User: The target is a DUF1922 domain-containing protein from Thermoprotei: MVSYKIVRCPFCRGILAVKVGQKTKTCTYCGKRIKVSSLKALALAKDSKEAGLMVRFLKAKEAGLAHELYRSEKLKDRAQRI

The starting antibody Fv, numbered sequentially along each chain, is: VH: QVQLVQSGAEVKKPGASVKVSCKASGYTFTDADAHWVRQAPGQGLEWMGRILEDLNIIKYAPRLQDRVTMTRDTSTSTVYMELSSLRSEDTAVYYCARSRGSSSQYWGQGTTVTVSS VL: DVVMTQSPLSLPVTLGQPASISCKSSQSLVNSFGDNTLNWFQQRPGQSPRRLIYWATYRSSGVPDRFSGSGSGTDFTLKISRVEAEDVGVYYCMQQHESLGTFGQGTRLEIK

Co-folded model of the target and the binder:
């Protein structure tokens, strides 16, 4: 079951999560009230926890840092085994 | 009204360290993308590094990475830049810039750091 | 390392006329979303820089619509449709590909 969609603010282009079925939301970045019902979803999420993780992942991907995050986690795993 | 206020001018000797602060007021930054940029007298802009607060990632310019440390205090909406082993060529105006979302970016007033013997 | 090259380095312009500044990068600035990670900044005499354009084509909040950005990949242009006296200053492009940053050398715009 999908409860959230991840969208881009049409005013400031920030990445944020909104509930499926929600009509409007005040953007947490620029403070403008957005009509979210018609916005295209970048991703879907089943709950608020998954929505938060997806927002973080999409921000990292936008910055070109998704690969860096994977390398860092792999290094931590190896250090823990040693 | 969003403002970024930087700490005051500093005069340092070679080999010392300097720590510059940048405090946001008029708005609480919850996912700021903060940059530090410097400008030596009569020169262009040089990017020093950034803090991606939401991602808990800090990236430094390769030229400076062994001498620069960037930190933050989220409770006071303040970011810091510390530059160690100062040289005369580090004499510059140091700027912070902070973004929220993609469309808004704010700049501090600049902090003059003078390194002289 | 990404190298950013601006041209011209000095740009005298007649008031009310258009101006155009070129910025070229040594490698593509397109990210995994297909956005061009190229920004334009203005620094007026004695002031802090301010960002004019982000992601090659989007105007930052509060920037007049006489400023526009175009280009993709490695070749980018900042245009001012009608230069005003307040536009005097130095203009910088800056790449932000893969989270790092590099400024171009700057272009000094002056009214002749």
């Amino acid at each position: 079951m999908v409860s959230y969609k991840i969208v881009r603010c049409p005013f400031c282009r920030g990445i944020l999560a909104v509930k499926v079925g929600q009509k409007t939301k005040t953007c947490t970045y620029c403070g403008k009230r957005i009509k979210v019902s018609s916005l295209k979803a970048l991703a879907l999420a089943k709950d608020s926890k998954e929505a938060g993780l997806m927002v973080r992942f999409l921000k990292a991907k936008e910055a070109g840092l998704a690969h860096e995050l994977y390398r860092s986690e792999k290094l931590k795993d190896r250090a823990q085994r040693i | 009204q969003v403002q970024l206020v930087q700490s005051g001018a500093e005069v340092k000797k070679p080999g010392a360290s300097v720590k510059v602060s940048c405090k946001a007021s008029g708005y609480t930054f919850t996912d700021a993308d903060a940059h530090w940029v410097r400008q030596a007298p009569g020169q262009g802009l040089e990017w020093m590094g950034r803090i991606l607060e939401d991602l808990n990632i800090i990236k430094y310019a390769p030229r400076l990475q062994d001498r620069v440390t960037m930190t933050r205090d989220t409770s006071t909406s303040t970011v810091y830049m510390e530059l160690s082993s100062l040289r005369s060529e580090d004499t510059a105006v140091y700027y912070c810039a902070r973004s929220r979302g993609s469309s808004s970016q704010y700049w501090g007033q600049g902090t003059t750091v003078t390194v002289s013997s | 390392d990404v190298v950013m090259t601006q041209s011209p380095l000095s740009l005298p312009v007649t008031l009310g006329q258009p101006a155009s500044i070129s910025c070229k990068s040594s490698q593509s600035l397109v990210n995994s979303f297909g956005d061009n990670t190229l920004n334009w900044f203005q620094q007026r005499p004695g002031q802090s820089p301010r960002r004019l354009i982000y992601w090659a084509t989007y105007r930052s909040s509060g920037v007049p619509d006489r400023f526009s950005g175009s280009g993709s990949g490695t070749d980018f242009t900042l245009k001012i449709s009608r230069v005003e006296a307040e536009d005097v200053g130095v203009y910088y492009c800056m790449q932000q590909h893969e989270s790092l940053g590099t400024f171009g050398q700057g272009t000094r715009l002056e009214i002749k």

Expert: All structures and binding effects here are computed estimates, untested by experiment.

User: Would H:I57E with H:S103T hurt the antibody's grip?

Expert: Yes, predicted binding weakens. In the starting heavy chain, H:Ile57 rests against target Leu65, and H:Ser103 shares a backbone hydrogen bond with target Cys12. The variant has no reliable pose, so its contacts are unknown, and neither mutation can be blamed alone.

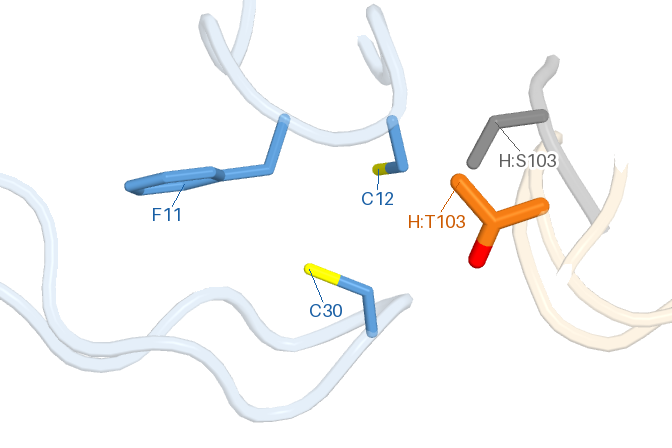
H:S103T near target Phe11, Cys12 and Cys30, with the old side chain gray, the new orange and the target blue. Dashes in these pictures mark polar contacts in a single prediction; the discussion ignores those that don't recur across predictions.

User: Which way does H:R100T with H:G101A shift affinity?

Expert: Downward, by prediction. In CDR-H3, H:Arg100 lies against target Tyr29 and hydrogen-bonds to its backbone, while H:Gly101 grazes it. Shorter threonine may lose that reach, but the mutations come together and the resulting pose is uncertain.

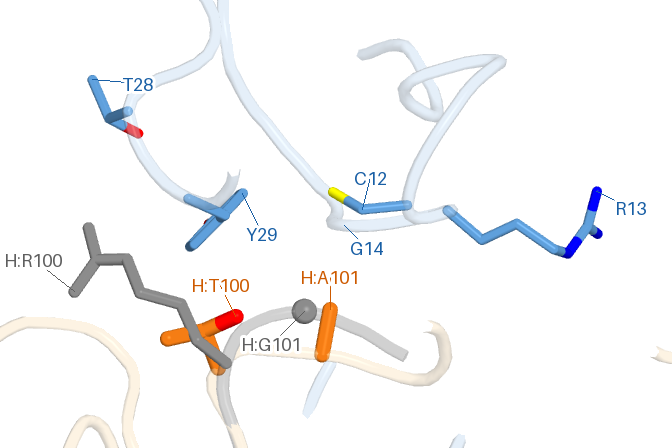
H:R100T and H:G101A laid onto the earlier pose, near target Cys12, Gly14 and Tyr29.

User: How does H:N56Q affect recognition?

Expert: Predicted recognition is essentially the same. Neither amide holds a steady target contact from this CDR-H2 position. Elsewhere, H:Leu52 leaves target Leu65 and light-chain L:Ser32 loses its bond to target Lys61, at no evident cost.

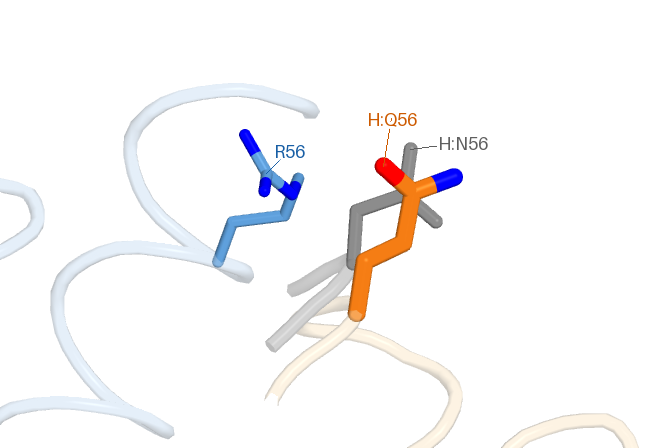
H:N56Q beside target Arg56.

User: Is H:Y27F bad news for binding?

Expert: Neither good nor bad, as modeled. H:Tyr27 in CDR-H1 hydrogen-bonds to the backbone of target Thr28 and Tyr29. Phenylalanine lacks the hydroxyl and makes no lasting contact, suggesting those bonds contribute little.

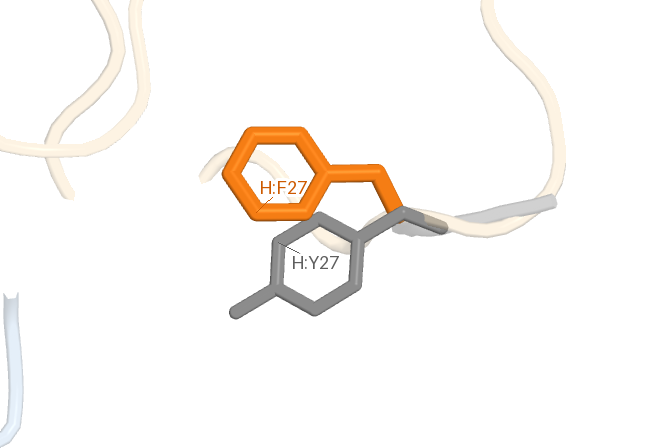
H:Y27F, with the old binder laid onto the new pose.

User: Is binding increased, decreased or unchanged by L:S99Y?

Expert: Decreased, in the prediction, so the start remains the incumbent. L:Ser99 in CDR-L3 bonds backbone to backbone with target Ala63 and touches Leu65. A bulky ring may not fit there, though the variant cannot be placed with confidence.

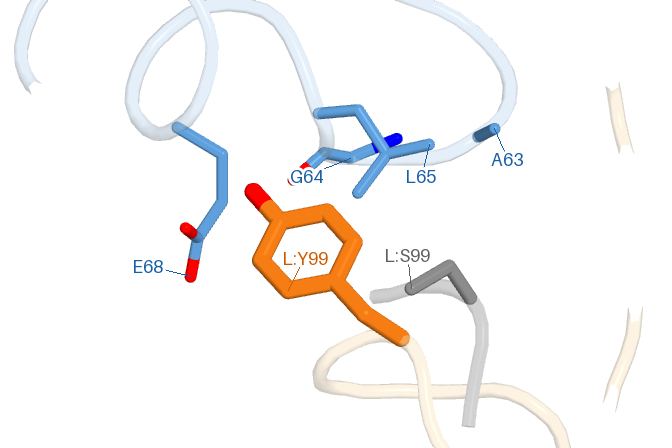
L:S99Y laid onto the earlier pose, near target Ala63, Gly64 and Leu65.

User: Would H:S102P loosen the grip?

Expert: No, predicted binding improves greatly, and this becomes the incumbent. H:Ser102 has a backbone bond to target Cys12 and contacts Arg13; proline instead nestles against target Gly14 and Tyr29. Its ring may fill that surface while stiffening CDR-H3, outweighing the loss of both that bond and the one from L:Ser32 to target Lys61.

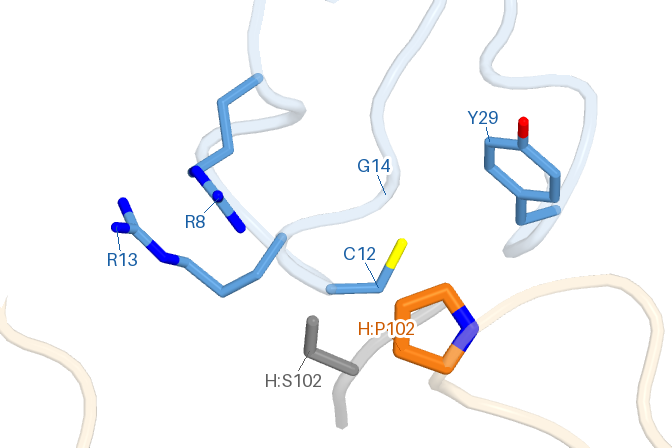
H:S102P among target Cys12, Arg13, Gly14 and Tyr29.

User: Predict how H:P102Y shifts affinity.

Expert: Affinity is expected to drop. Tyrosine keeps the contact with target Gly14 but trades Tyr29 for packing and a hydrogen bond with Glu62. The added bond apparently cannot replace proline's compact shape or rigidity.

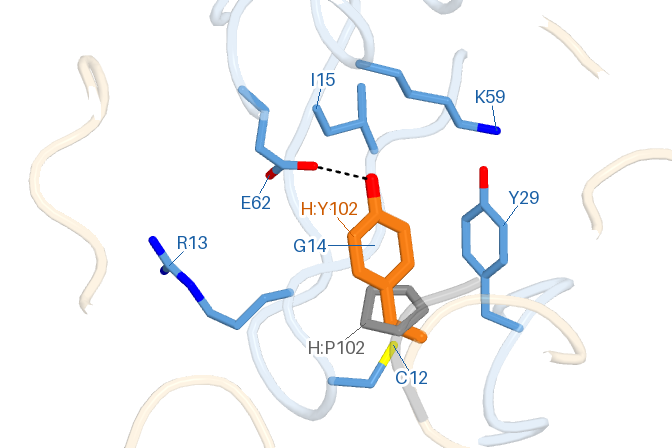
H:P102Y near target Gly14, Tyr29 and Glu62.

User: What does L:S99N do to recognition?

Expert: Predicted recognition suffers. Asparagine retains serine's backbone bond to target Ala63 and its contact with Leu65, and H:Asp54 even gains a bond to target Arg56. The contacts do not explain the decline.

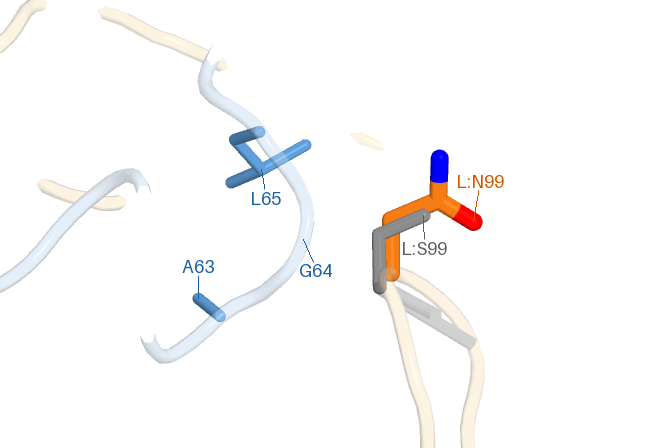
L:S99N beside target Ala63, Gly64 and Leu65.

User: Is H:G101I with L:Y58E bad news?

Expert: Yes, modeled binding weakens. Isoleucine presses against target Cys12 and Tyr29, where glycine only brushes Tyr29, but glutamate gives up L:Tyr58's packing against target Arg13. Among other shifts, L:Asp35 loses its salt bridge to that arginine. Either crowding in CDR-H3 or the missing aromatic ring could be responsible.

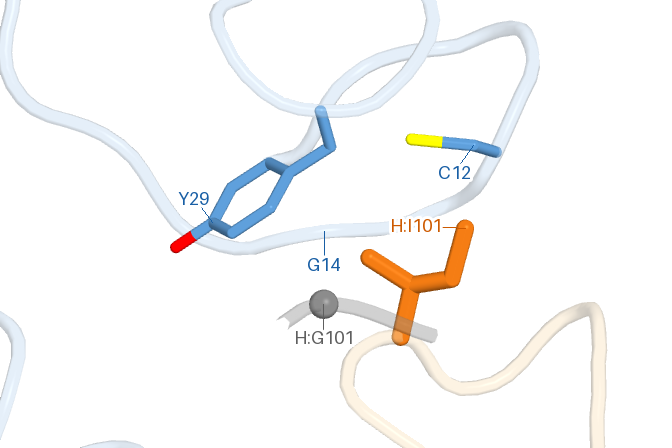
H:G101I near target Cys12, Gly14 and Tyr29.

User: Classify the effect of L:D35Q on binding.

Expert: Increased, by prediction, and it joins H:S102P in the incumbent. L:Asp35 in CDR-L1 forms salt bridges with target Arg8 and Arg13 but sits near negatively charged Glu62. Neutral glutamine gives up the bridges to touch and hydrogen-bond with Glu62, plausibly relieving repulsion. H:Pro102 also gains contact with target Arg13.

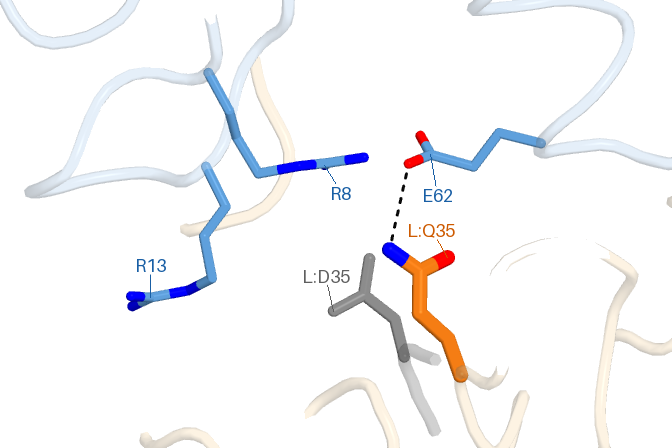
L:D35Q among target Arg8, Arg13 and Glu62.

User: Would L:Y54W hurt the grip?

Expert: Yes, it is predicted to weaken binding. Framework residue L:Tyr54 both lies against target Arg13 and hydrogen-bonds to it. Tryptophan keeps only the packing, which suggests the tyrosine hydroxyl matters here.

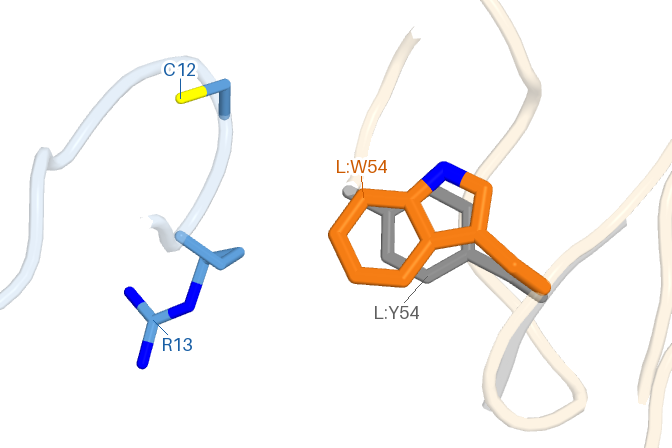
L:Y54W beside target Cys12 and Arg13.

User: In which direction does H:N56S move affinity?

Expert: Neither; predicted affinity holds, and the incumbent stays. Asparagine has no steady contact, and serine only skims target Arg56. Like the earlier glutamine, it points to a peripheral position.

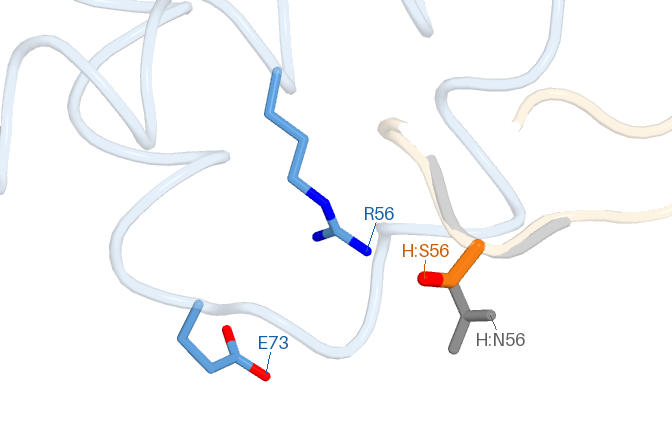
H:N56S near target Arg56 and Glu73.

User: How does recognition respond to L:T37K with L:S99G?

Expert: Predicted recognition improves, and both enter the incumbent. L:Thr37 makes no stable contact, whereas the longer lysine reaches the backbone of target Glu62 with a hydrogen bond. Glycine keeps the backbone-to-backbone bond with target Ala63, shedding serine's other bond there and its Leu65 contact. Added reach and reduced bulk may both help, but their shares cannot be separated.

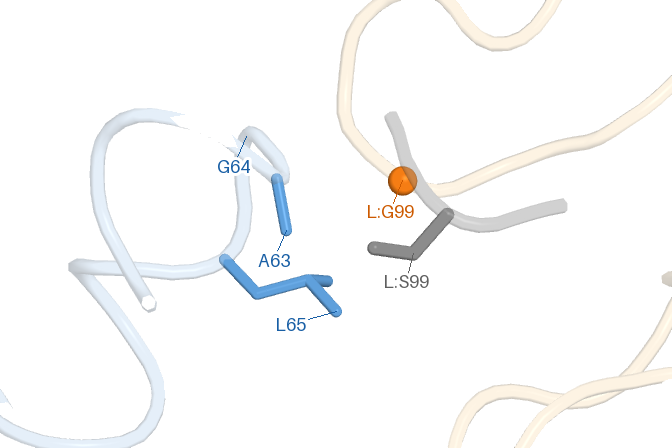
L:S99G beside target Ala63, Gly64 and Leu65.

User: Is L:G99V bad news for binding?

Expert: Yes, according to the prediction. Valine touches target Leu65 but loses glycine's backbone bond to Ala63, while H:Ile57 parts from target Glu68 and Leu69. Together with tyrosine and asparagine, this suggests the position needs a very small residue.

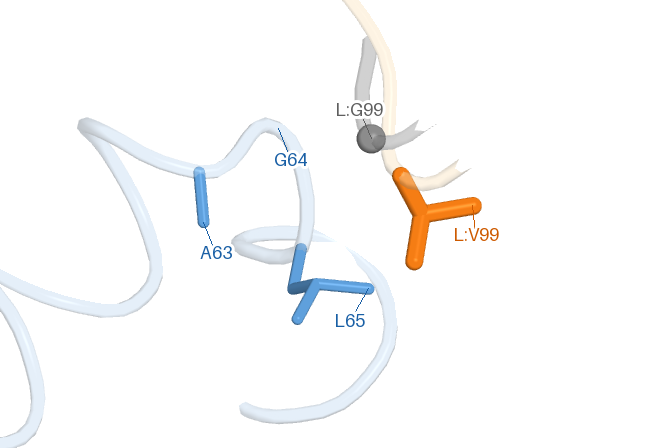
L:G99V beside target Ala63, Gly64 and Leu65.

User: Does H:G101S with L:Q35D leave binding increased, decreased or unchanged?

Expert: About unchanged, as computed, so neither is kept. Serine settles against target Cys12 and Tyr29, which glycine only grazes. Aspartate exchanges glutamine's bond to target Glu62 for a salt bridge with Arg8, again placing like charges together. L:Lys37 now forms a salt bridge with Glu62; that, or serine's packing, may offset the repulsion.

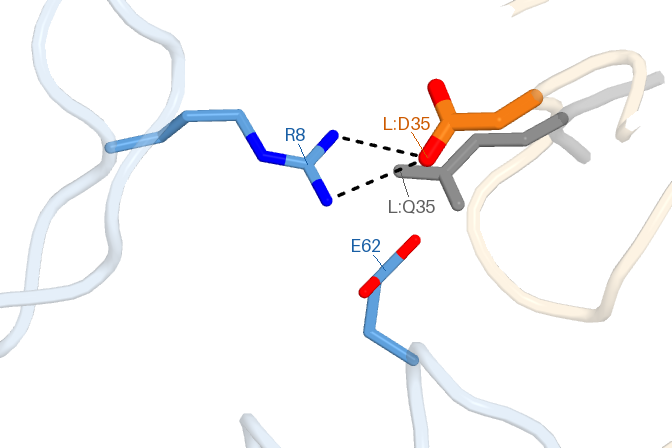
L:Q35D near target Arg8 and Glu62.

User: Would H:I57V with H:S103D weaken the grip?

Expert: No, binding is expected to hold steady. Valine preserves isoleucine's contacts with target Leu65, Glu68 and Leu69, so a smaller hydrophobic residue seems adequate against this helix. Aspartate keeps serine's hold on target Cys12 and adds a salt bridge to Arg13, yet the pair brings no net gain.

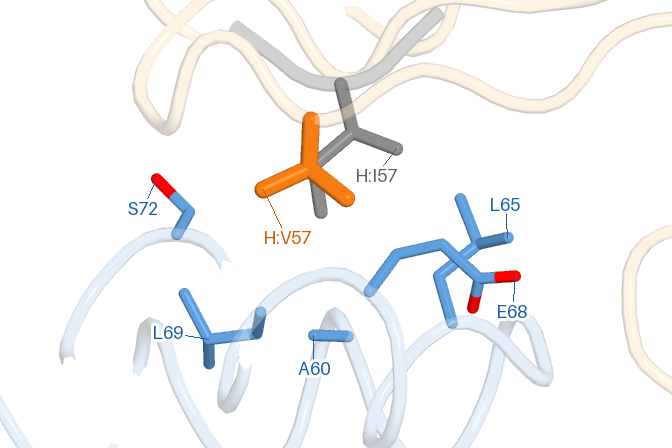
H:I57V near target Leu65, Glu68 and Leu69.

User: Which way does H:D54P shift affinity?

Expert: Neither way, in the prediction. H:Asp54 has a backbone hydrogen bond to target Arg56 and a salt bridge with Lys59; proline simply leans on Arg56. H:Asp31 takes over the bridge to target Lys59, which may compensate.

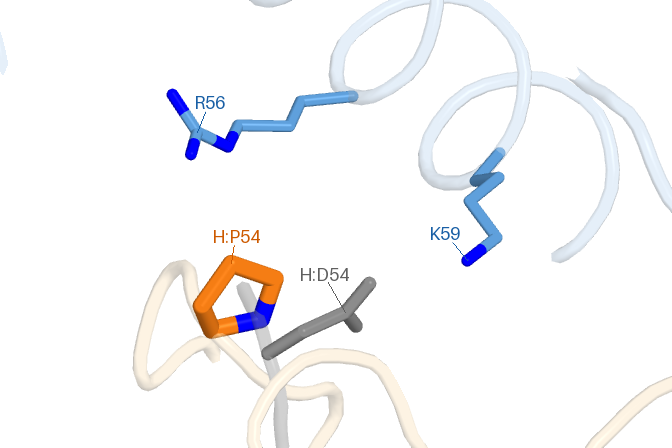
H:D54P beside target Arg56 and Lys59.

User: What is the effect of H:Y27A on recognition?

Expert: Modeled recognition looks much the same, and the incumbent stands. Alanine loses tyrosine's bond to the backbone of target Thr28, while L:Phe33 picks up target Leu58. The ring now appears as dispensable as its hydroxyl.

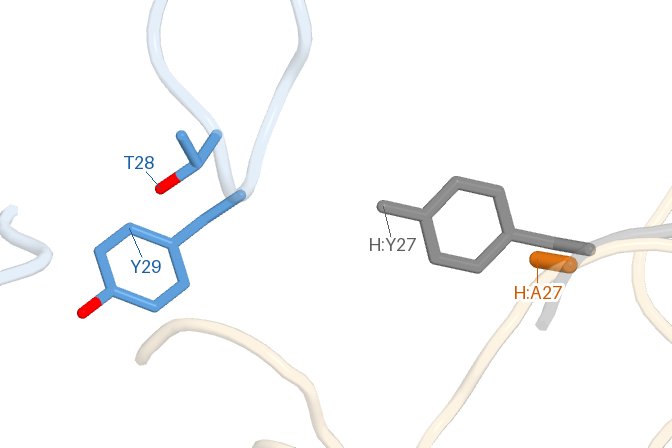
H:Y27A near target Thr28 and Tyr29.

User: Which design ranks highest, and what does this target want?

Expert: The best carries H:S102P, L:D35Q, L:T37K and L:S99G. It has a confidently modeled interface and is predicted to bind far better than the start: VH: QVQLVQSGAEVKKPGASVKVSCKASGYTFTDADAHWVRQAPGQGLEWMGRILEDLNIIKYAPRLQDRVTMTRDTSTSTVYMELSSLRSEDTAVYYCARSRGPSSQYWGQGTTVTVSS VL: DVVMTQSPLSLPVTLGQPASISCKSSQSLVNSFGQNKLNWFQQRPGQSPRRLIYWATYRSSGVPDRFSGSGSGTDFTLKISRVEAEDVGVYYCMQQHEGLGTFGQGTRLEIK

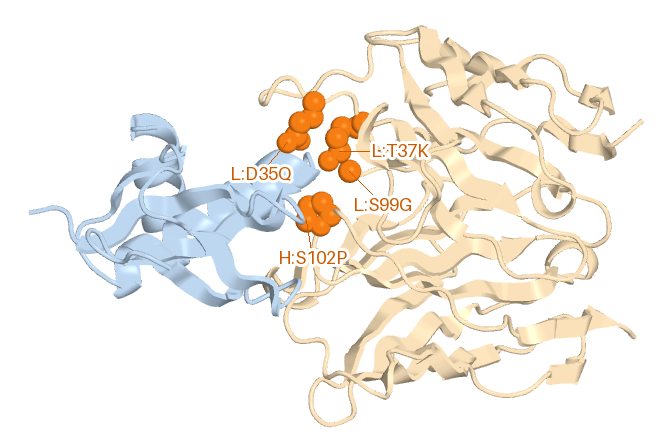
The final complex, with the target pale blue, the binder pale orange and side chains that differ from the start as orange spheres.

At the target's Cys12 to Gly14 stretch, the predictions favor compact, rigid H:Pro102 beside a backbone bond from H:Ser103. Aromatic L:Tyr54, L:Trp55 and L:Tyr58 surround target Arg13, with L:Tyr54 also supplying a hydrogen bond.

At target Glu62 and Ala63, they favor neutral, polar L:Gln35 and the pairing of long L:Lys37 with tiny L:Gly99. Hydrophobic H:Leu52 and H:Ile57 cover target Leu65, and valine appears acceptable in place of the isoleucine. H:Tyr27, H:Asp54 and H:Asn56 tolerate the replacements tried.

The predictions argue against anything larger than serine at L:99, tyrosine at H:102, tryptophan at L:54 and an uncompensated negative charge near target Glu62. Extra contacts alone do not reliably improve predicted binding.